A valine exposed on one helix of the phage gp6-like head-tail connector protein lay at the centre of the site, where four side chains of a 76-residue helical minibinder converged. Leucine, isoleucine and methionine side chains extended it into a nonpolar patch with a polar rim. All structures and outcomes described here were computed, and no statement about binding was checked by experiment.

Target sequence: MTVTVDDLLDQLSEDDDRKPQLQIYFDTAKAYVKNAVSSDTVDAPFFSVENVSSIYDVAVLSYSMDLWINRSTTMPPTTAVDHMVGQLRGLYSSWKEAQDGQNLQTE

Starting binder sequence: ELYKFAFNEYKKFPPEVKRKAWKLAQKFFDKYPDLDPEEQFEKAKKYIEENKDDYSPEVLEAFFIIFLAFLAVMNQ

This is the structural model for those sequences.
């Protein structure tokens, strides 16, 4: 399950008129977390895996809140976000190995 | 899941309380980045005591709730 900017707005208790600005920070955080793991669109299903999606959702939400609170689109990830990205990268490596093995067998 | 419960409780706090608690949680994890869950739990309790004079009880409560969400996710 993928976190949305509406979840961010709800967590921050911000007015709807702030949503376009929040969308900028949310999109920045989402792009960072996804690209830190894989920028290949074929890997998109990875982020919906049950035990992956919880870590992904919290990482994106957390980084979005960090960027908004600091009014920065270039601020580096906090320690908590870095930890969660590291978890995602480890899970991705295992998932990708399983995927590549299946693809070789079916081709 | 514990983190979903924690975020649902956290969002009920007033916006000022939430912002202060979030910043405090960032400072906590920056200060204690590589502790195991048991050590982080003990450090969080001590951190609350150290900050009792600088923050309202409500901010410290919100901090601990969001700390638990992070602890749960980071130790999956």
């Amino acid at each position: 399950m993928t976190v949305t900017v509406d979840d961010l707005l709800d967590q921050l208790s911000e007015d709807d008129d702030r949503k376009p600005q929040l969308q900028i920070y949310f999109d920045t955080a989402k792009a960072y977390v996804k690209n830190a793991v894989s920028s290949d669109t074929v890997d998109a299903p990875f982020f919906s895996v049950e035990n992956v999606s919880s870590i992904y959702d919290v990482a994106v939400l957390s980084y979005s809140m960090d960027l908004w609170i600091n009014r920065s689109t270039t601020m580096p990830p906090t320690t908590a976000v870095d930890h969660m990205v590291g978890q995602l990268r480890g899970l991705y490596s295992s998932w990708k190995e399983a995927q590549d093995g299946q693809n070789l067998q079916t081709e | 899941e514990l983190y979903k419960f924690a975020f649902n409780e956290y969002k009920k706090f007033p916006p000022e309380v939430k912002r202060k608690a979030w910043k405090l949680a960032q400072k906590f994890f920056d200060k204690y980045p590589d502790l195991d869950p048991e050590e982080q739990f003990e450090k969080a309790k001590k951190y609350i005591e150290e900050n009792k004079d600088d923050y309202s009880p409500e901010v410290l409560e919100a901090f601990f709730i969001i700390f638990l969400a992070f602890l749960a996710v980071m130790n999956q």

That valine was target V58, and the binder met it with Y3 and F7 from helix 1 and F70 and V73 from helix 4. Binder helix 2 placed W22 against target S62, M65 and I69, while binder M74 rested on target A80 and H83. Each mutant was built from the best design so far and compared with it.

The first mutant, F7L+P15A+Q26N+M74F, had greatly reduced predicted binding. In the starting binder, F7 had lain against target Q11, V58 and L61, P15 had grazed target S13, Q26 had leaned on target D66 and T78, and M74 had covered target A80 and H83. The mutant could not be placed reliably, so its contacts were unknown and no single substitution could be blamed. None was kept.

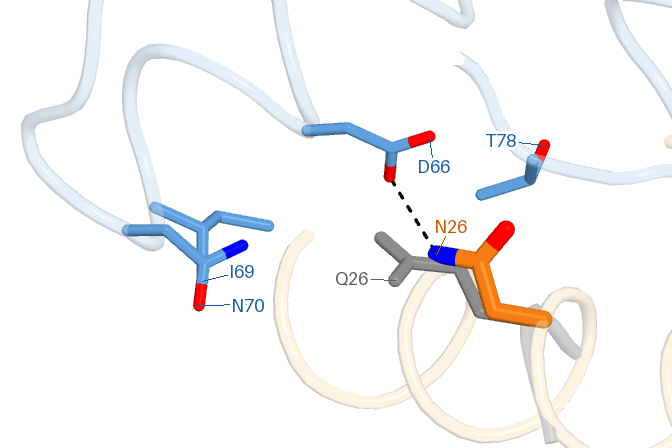
Binder Q26N, with the old side chain in gray and the new in orange, beside target D66, I69, N70 and T78 in blue. The close-ups each come from a single predicted structure, whose polar contacts are dashed; the discussion ignores those that don't recur across predictions.

Q26G, in helix 2, reduced predicted binding. The glutamine had rested against target D66 and T78, whereas glycine made no lasting contact, and a new contact between binder F70 and target A80 did not compensate. The missing side chain was a likely cause, perhaps compounded by the poor helix-forming tendency of glycine.

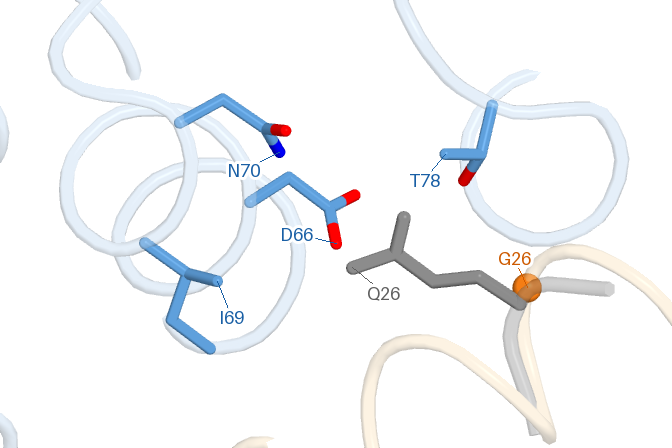
Binder Q26G near target D66, I69, N70 and T78.

With V73I, in helix 4, predicted binding improved. Isoleucine kept the valine's contacts with target I55, V58 and M84 and its backbone hydrogen bond to target Q87, and also reached target S54. Nearby, binder F70 traded target V58 for A80, which binder F29 ceased to touch. The extra carbon probably filled spare room while preserving the valine's branching close to the backbone. This mutant became the best design so far.

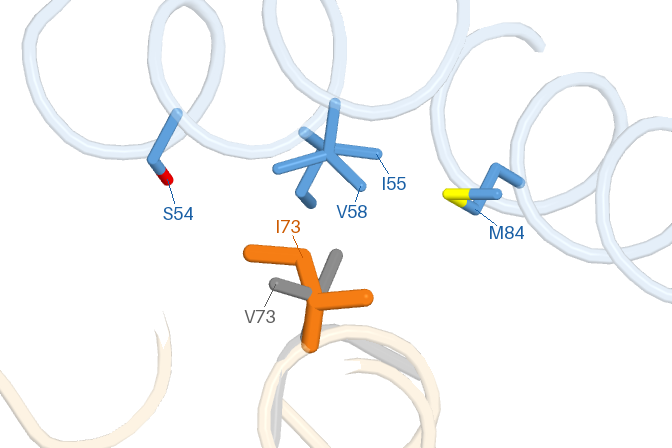
Binder V73I among target S54, I55, V58 and M84.

W22F, in helix 2, left predicted binding essentially unchanged. Phenylalanine covered target S62, M65 and I69 as tryptophan had, but it lacked the ring NH and simply lay against target D66 without a hydrogen bond. Several contacts elsewhere shifted too. The aromatic surface apparently mattered more than that bond, but with no gain from the exchange, W22 stayed.

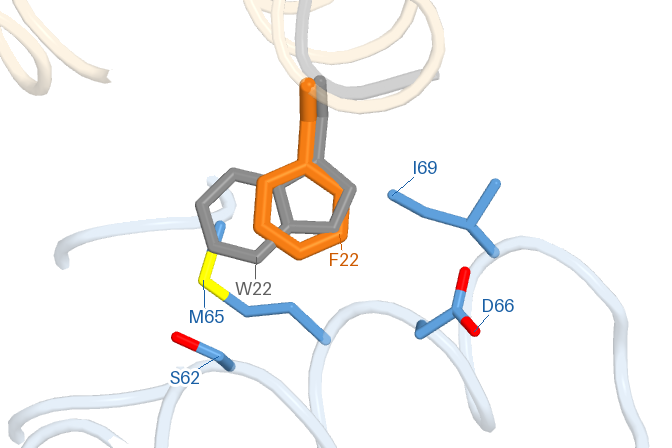
Binder W22F facing target S62, M65, D66 and I69.

I73L was expected to hurt binding severely. Isoleucine had fitted among target S54, I55, V58 and M84, but its isomer gave no dependable model of the complex. Since the two side chains are equal in size and similarly nonpolar, the result suggested a demand for shape: leucine branches one carbon farther from the backbone.

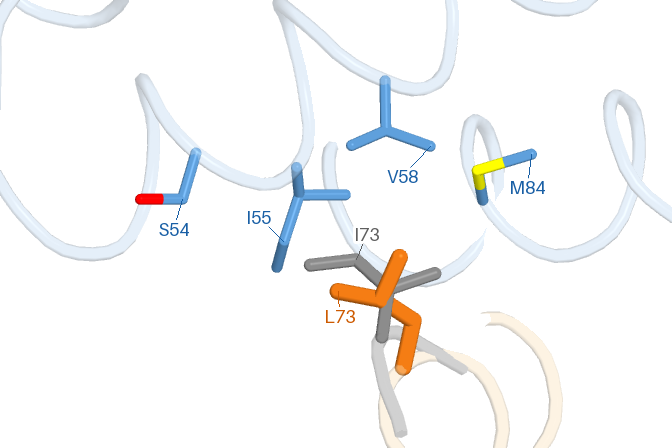
Binder I73L with target S54, I55, V58 and M84.

Predicted binding was also sharply reduced by F7I, in helix 1. The phenyl ring had spanned target Q11, V58 and L61, with a hydrogen bond from the binder backbone to the same glutamine. With isoleucine, the binder's position became uncertain. A shorter, branched side chain probably could not cover the surface that the flat ring had.

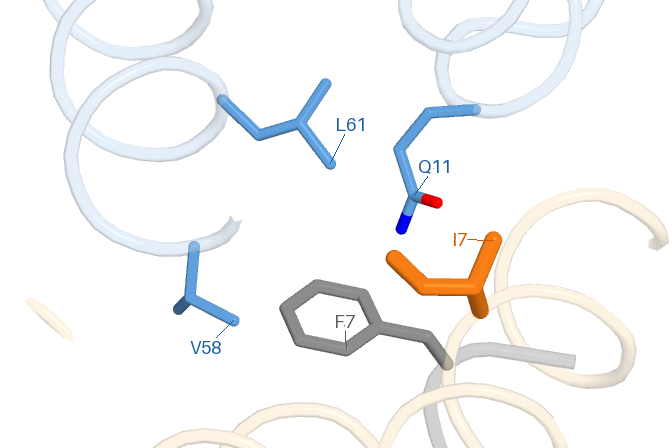
Binder F7I opposite target Q11, V58 and L61.

The Y3E mutant, altered near the start of helix 1, showed reduced predicted binding. Tyrosine had lain over target S54 and V58, and glutamate held no stable contact in its place. A flexible, charged side chain would be expected to favor water over the valine, leaving this edge of the patch uncovered.

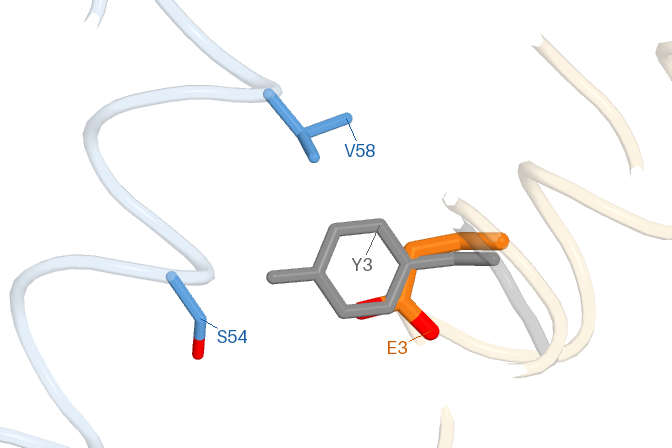
Binder Y3E beside target S54 and V58.

F7D greatly reduced predicted binding. The ring that had rested on target Q11, V58 and L61 was gone, and no trustworthy arrangement of the two proteins emerged. Aspartate probably carried a double cost, offering less surface and bringing a charge toward nonpolar side chains that could not replace its surrounding water.

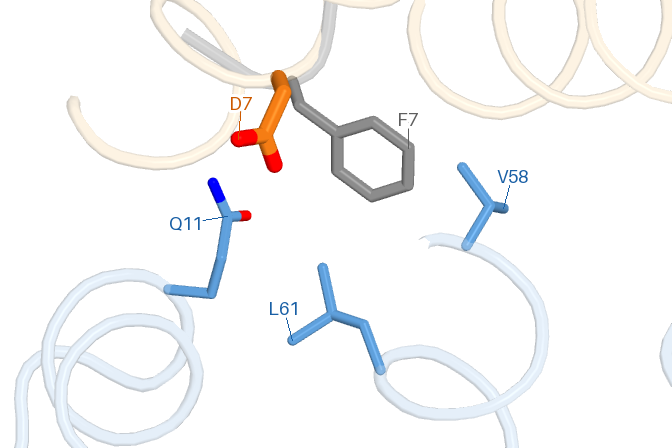
Binder F7D, laid onto the earlier design's pose, with target Q11, V58 and L61.

Near the end of helix 4, M74S was expected to hurt binding badly. Methionine had pressed against target A80 and H83, with its backbone hydrogen-bonded to the histidine. Serine only brushed target H83 and Q87, and neighbouring binder I73 lost its backbone bond to target Q87. A small polar side chain seemed unable to keep this end of the helix seated.

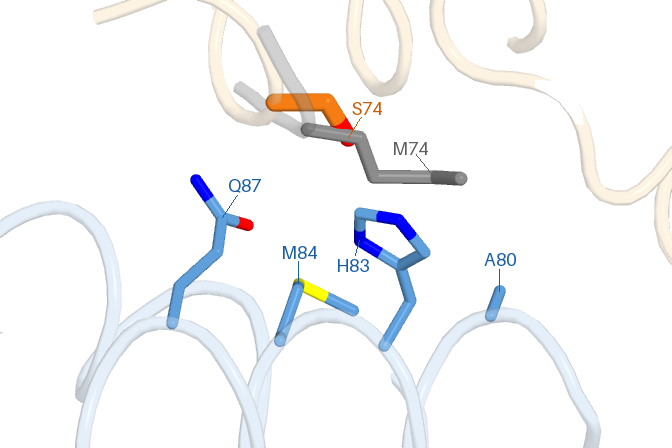
Binder M74S near target A80, H83, M84 and Q87.

I73Y brought a large reduction in predicted binding. In place of the isoleucine's fit against target S54, I55, V58 and M84, there was no reliable bound position. The long, rigid phenol was probably too bulky for a space that had suited valine and isoleucine but not even leucine.

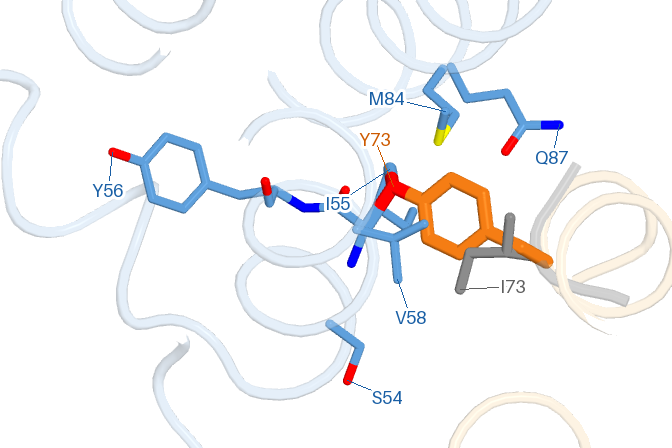
Binder I73Y among target S54, I55, Y56, V58, M84 and Q87.

With M74V, predicted binding was much reduced. Valine made a backbone hydrogen bond to target Q87 but gave up the methionine's packing against target A80 and H83, and binder I73 lost its own bond to target Q87. New contacts from binder Y10, F29 and F70 did not make up the difference. Although nonpolar, valine appeared too short for this position.

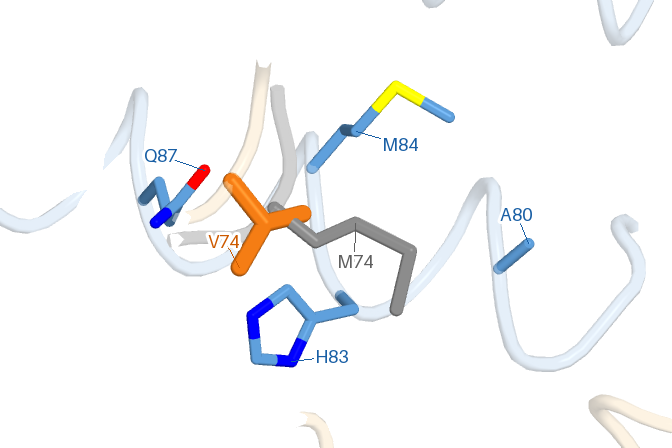
Binder M74V facing target A80, H83, M84 and Q87.

M74I likewise reduced predicted binding steeply. The local contacts did not explain it, for isoleucine still lay on target A80 and H83, and its backbone bonded to target Q87 in place of H83. Farther away, binder Q26 gained a hydrogen bond to target N70, but binder Y3 and I73 lost target S54, and binder F7 lost target L61. The substitution may have shifted the whole binder at the expense of the central patch. V73I remained the only change carried forward.

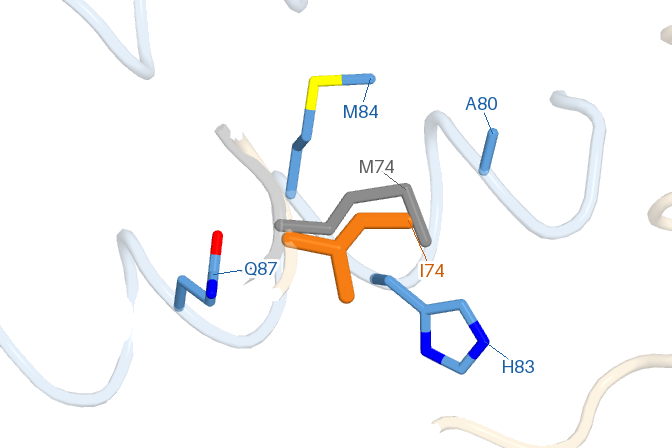
Binder M74I beside target A80, H83, M84 and Q87.

P33I, in the loop after helix 2, was expected to help binding. Proline had scarcely reached target T79, whereas isoleucine settled against both target T79 and H83. Binder M74 gained a backbone hydrogen bond to target Q87, although binder D30, L35 and F70 gave up contacts in the same region. The projecting nonpolar side chain probably gave better cover to the threonine methyl group and histidine ring. The best design so far now carried V73I+P33I.

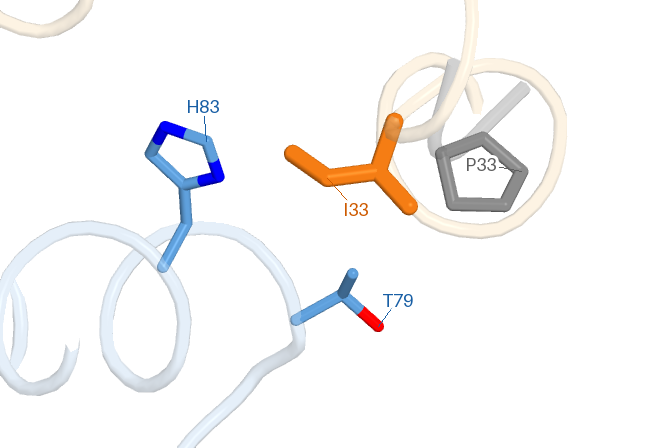
Binder P33I next to target T79 and H83.

At the binder's C terminus, Q76F reduced predicted binding. Glutamine had touched target I55 and formed hydrogen bonds to target S54 and the backbone of target N51. Phenylalanine lay against the same residues without those bonds, and a new hydrogen bond from binder Y3 to target S54 did not offset the change. This part of the rim seemed to prefer a polar partner.

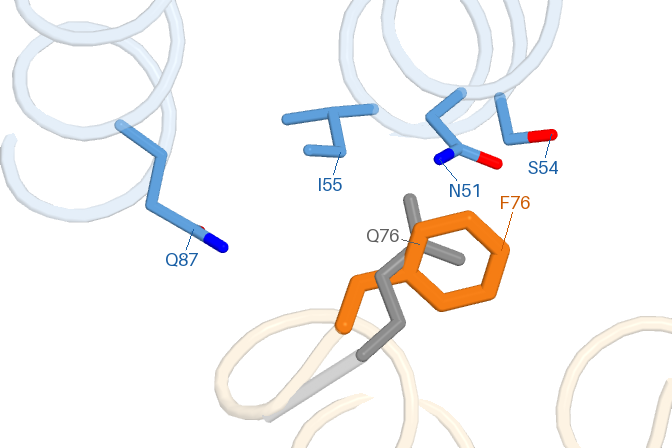
Binder Q76F with target N51, S54, I55 and Q87.

Predicted binding was about the same after F70L, in helix 4. The ring had rested on target S62 and M84, while leucine only skimmed target V58, S62 and M84. Close packing from this position apparently contributed little, despite its place near the centre of the site. The substitution was not adopted on its own.

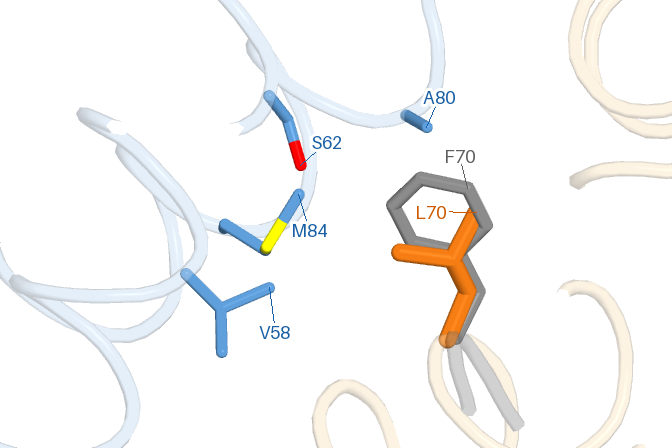
Binder F70L opposite target V58, S62, A80 and M84.

The mutant Q26N+D30E+F70L+M74I improved predicted binding. Binder N26 stayed against target T78 and exchanged the glutamine's hydrogen bond to that residue for one to target D66. Binder E30 lost the aspartate's bond to target T79, and L70 again made only glancing contacts. Binder I74 lay on target A80 and H83, with backbone bonds to both target H83 and Q87. Elsewhere, binder P15 closed on target S13, while binder K11 lost its salt bridge to target D10 and binder K23 left target I69.

No one substitution could be given the credit. M74I alone had been strongly unfavorable before P33I was present, but this time the binder kept its contacts with target S54 and L61, suggesting that the effect of that isoleucine depended on its surroundings. All four substitutions joined the best design so far.

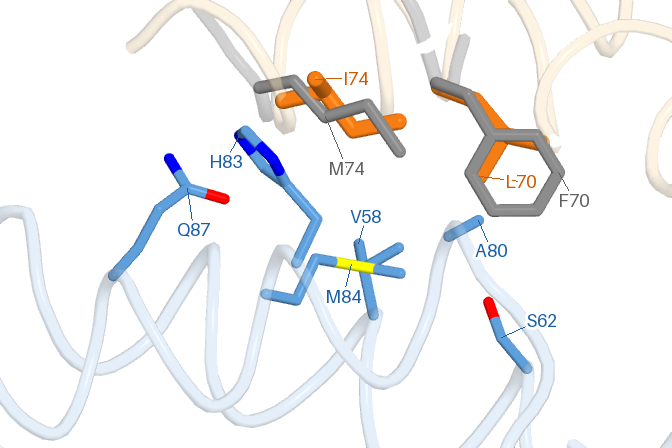
Binder M74I and F70L with target V58, S62, A80, H83, M84 and Q87.

Y10F+W22F+I33L+I74L was expected to hurt binding. Binder F10 remained at the fringe of target Q11 and M65, and binder L33 kept the contacts with target T79 and H83. Binder L74 added target M84 but lost the backbone bond to target Q87. Target D66 lost its hydrogen bonds from both binder positions 22 and 26, although binder E30 gained bonds to target T79. Since W22F alone had been neutral earlier, the combined polar losses offered a plausible explanation, but the cause was not isolated and the set was dropped.

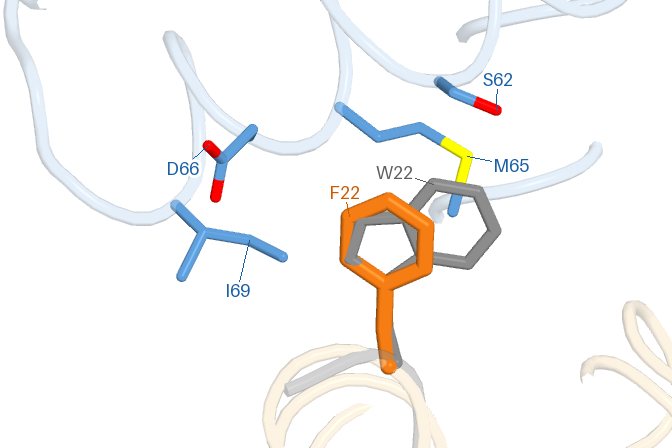
Binder W22F beside target S62, M65, D66 and I69.

F7L+K11H+N26T+F29V reduced predicted binding drastically and left the complex without a dependable structure. Beforehand, binder F7 had covered target Q11, V58 and L61, K11 had leaned on target D10 and Q11, N26 had bonded to target D66, and F29 had grazed target T79 and A80. Removal of the F7 ring was the likeliest cause, given the single substitutions there, although leucine was never tested alone at that position.

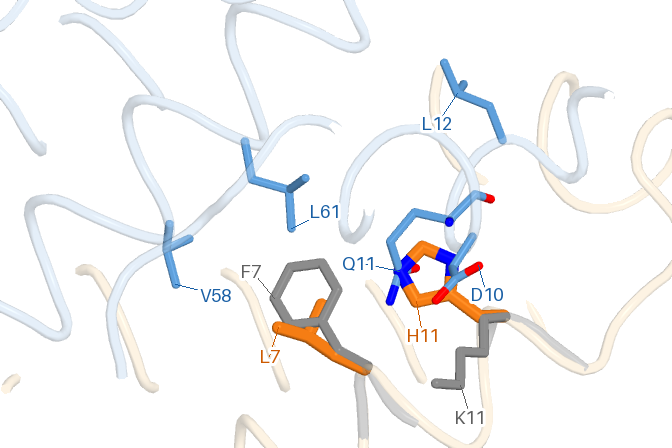
Binder F7L and K11H, laid onto the earlier design's pose, with target D10, Q11, L12, V58 and L61.

For Y10H+W22L+E30N+L70Q, predicted binding was greatly reduced. Binder Y10, E30 and L70 had touched the target only lightly, whereas W22 had covered target S62, M65 and I69 and bonded to target D66. The mutant had no reliable placement. Losing the aromatic ring may have been responsible, as may putting a polar glutamine near target V58 and M84, but the effects could not be separated.

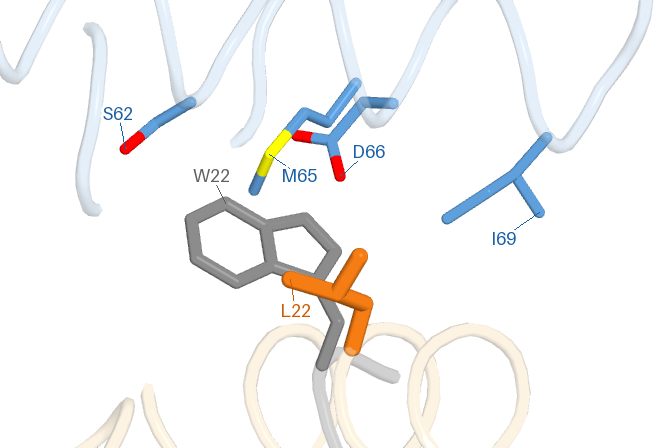
Binder W22L facing target S62, M65, D66 and I69.

The best design overall was therefore Q26N+D30E+P33I+F70L+V73I+M74I. Its interface was modelled with confidence, and its predicted binding was greatly improved over that of the starting binder.

Final binder sequence: ELYKFAFNEYKKFPPEVKRKAWKLANKFFEKYIDLDPEEQFEKAKKYIEENKDDYSPEVLEAFFIIFLALLAIINQ

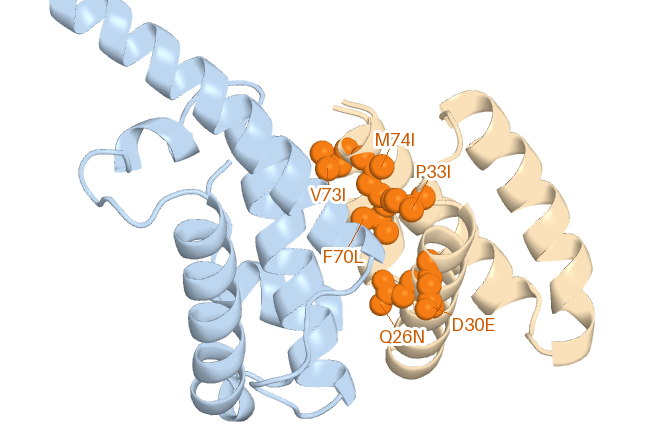
The whole final complex, with the target in pale blue, the binder in pale orange and the side chains that differ from the start as orange spheres.

Taken together, the predictions favored a binder that covered the patch around target V58 with closely matched nonpolar shapes: phenylalanine at binder position 7, isoleucine at 73 and tyrosine at 3. They also favored an aromatic ring at binder position 22, where tryptophan and phenylalanine performed alike over target M65 and I69, and isoleucine at 33 against target T79 and H83. Binder position 74 called for a nonpolar side chain long enough to reach target A80 and H83, either methionine or, only alongside other substitutions, isoleucine. At the rim, the preferred designs had amide side chains at binder positions 26 and 76, offering hydrogen bonds to target D66 or T78 and to target S54, respectively. Binder position 70 accepted either phenylalanine or leucine.

The predictions disfavored aliphatic or charged replacements for binder F7, leucine or tyrosine at 73, serine or valine at 74, glutamate at 3, glycine at 26 and phenylalanine at 76. Nonpolar character alone was not enough in the models, which favored side chains of matching length and branching at the centre and hydrogen-bonding partners around the edge.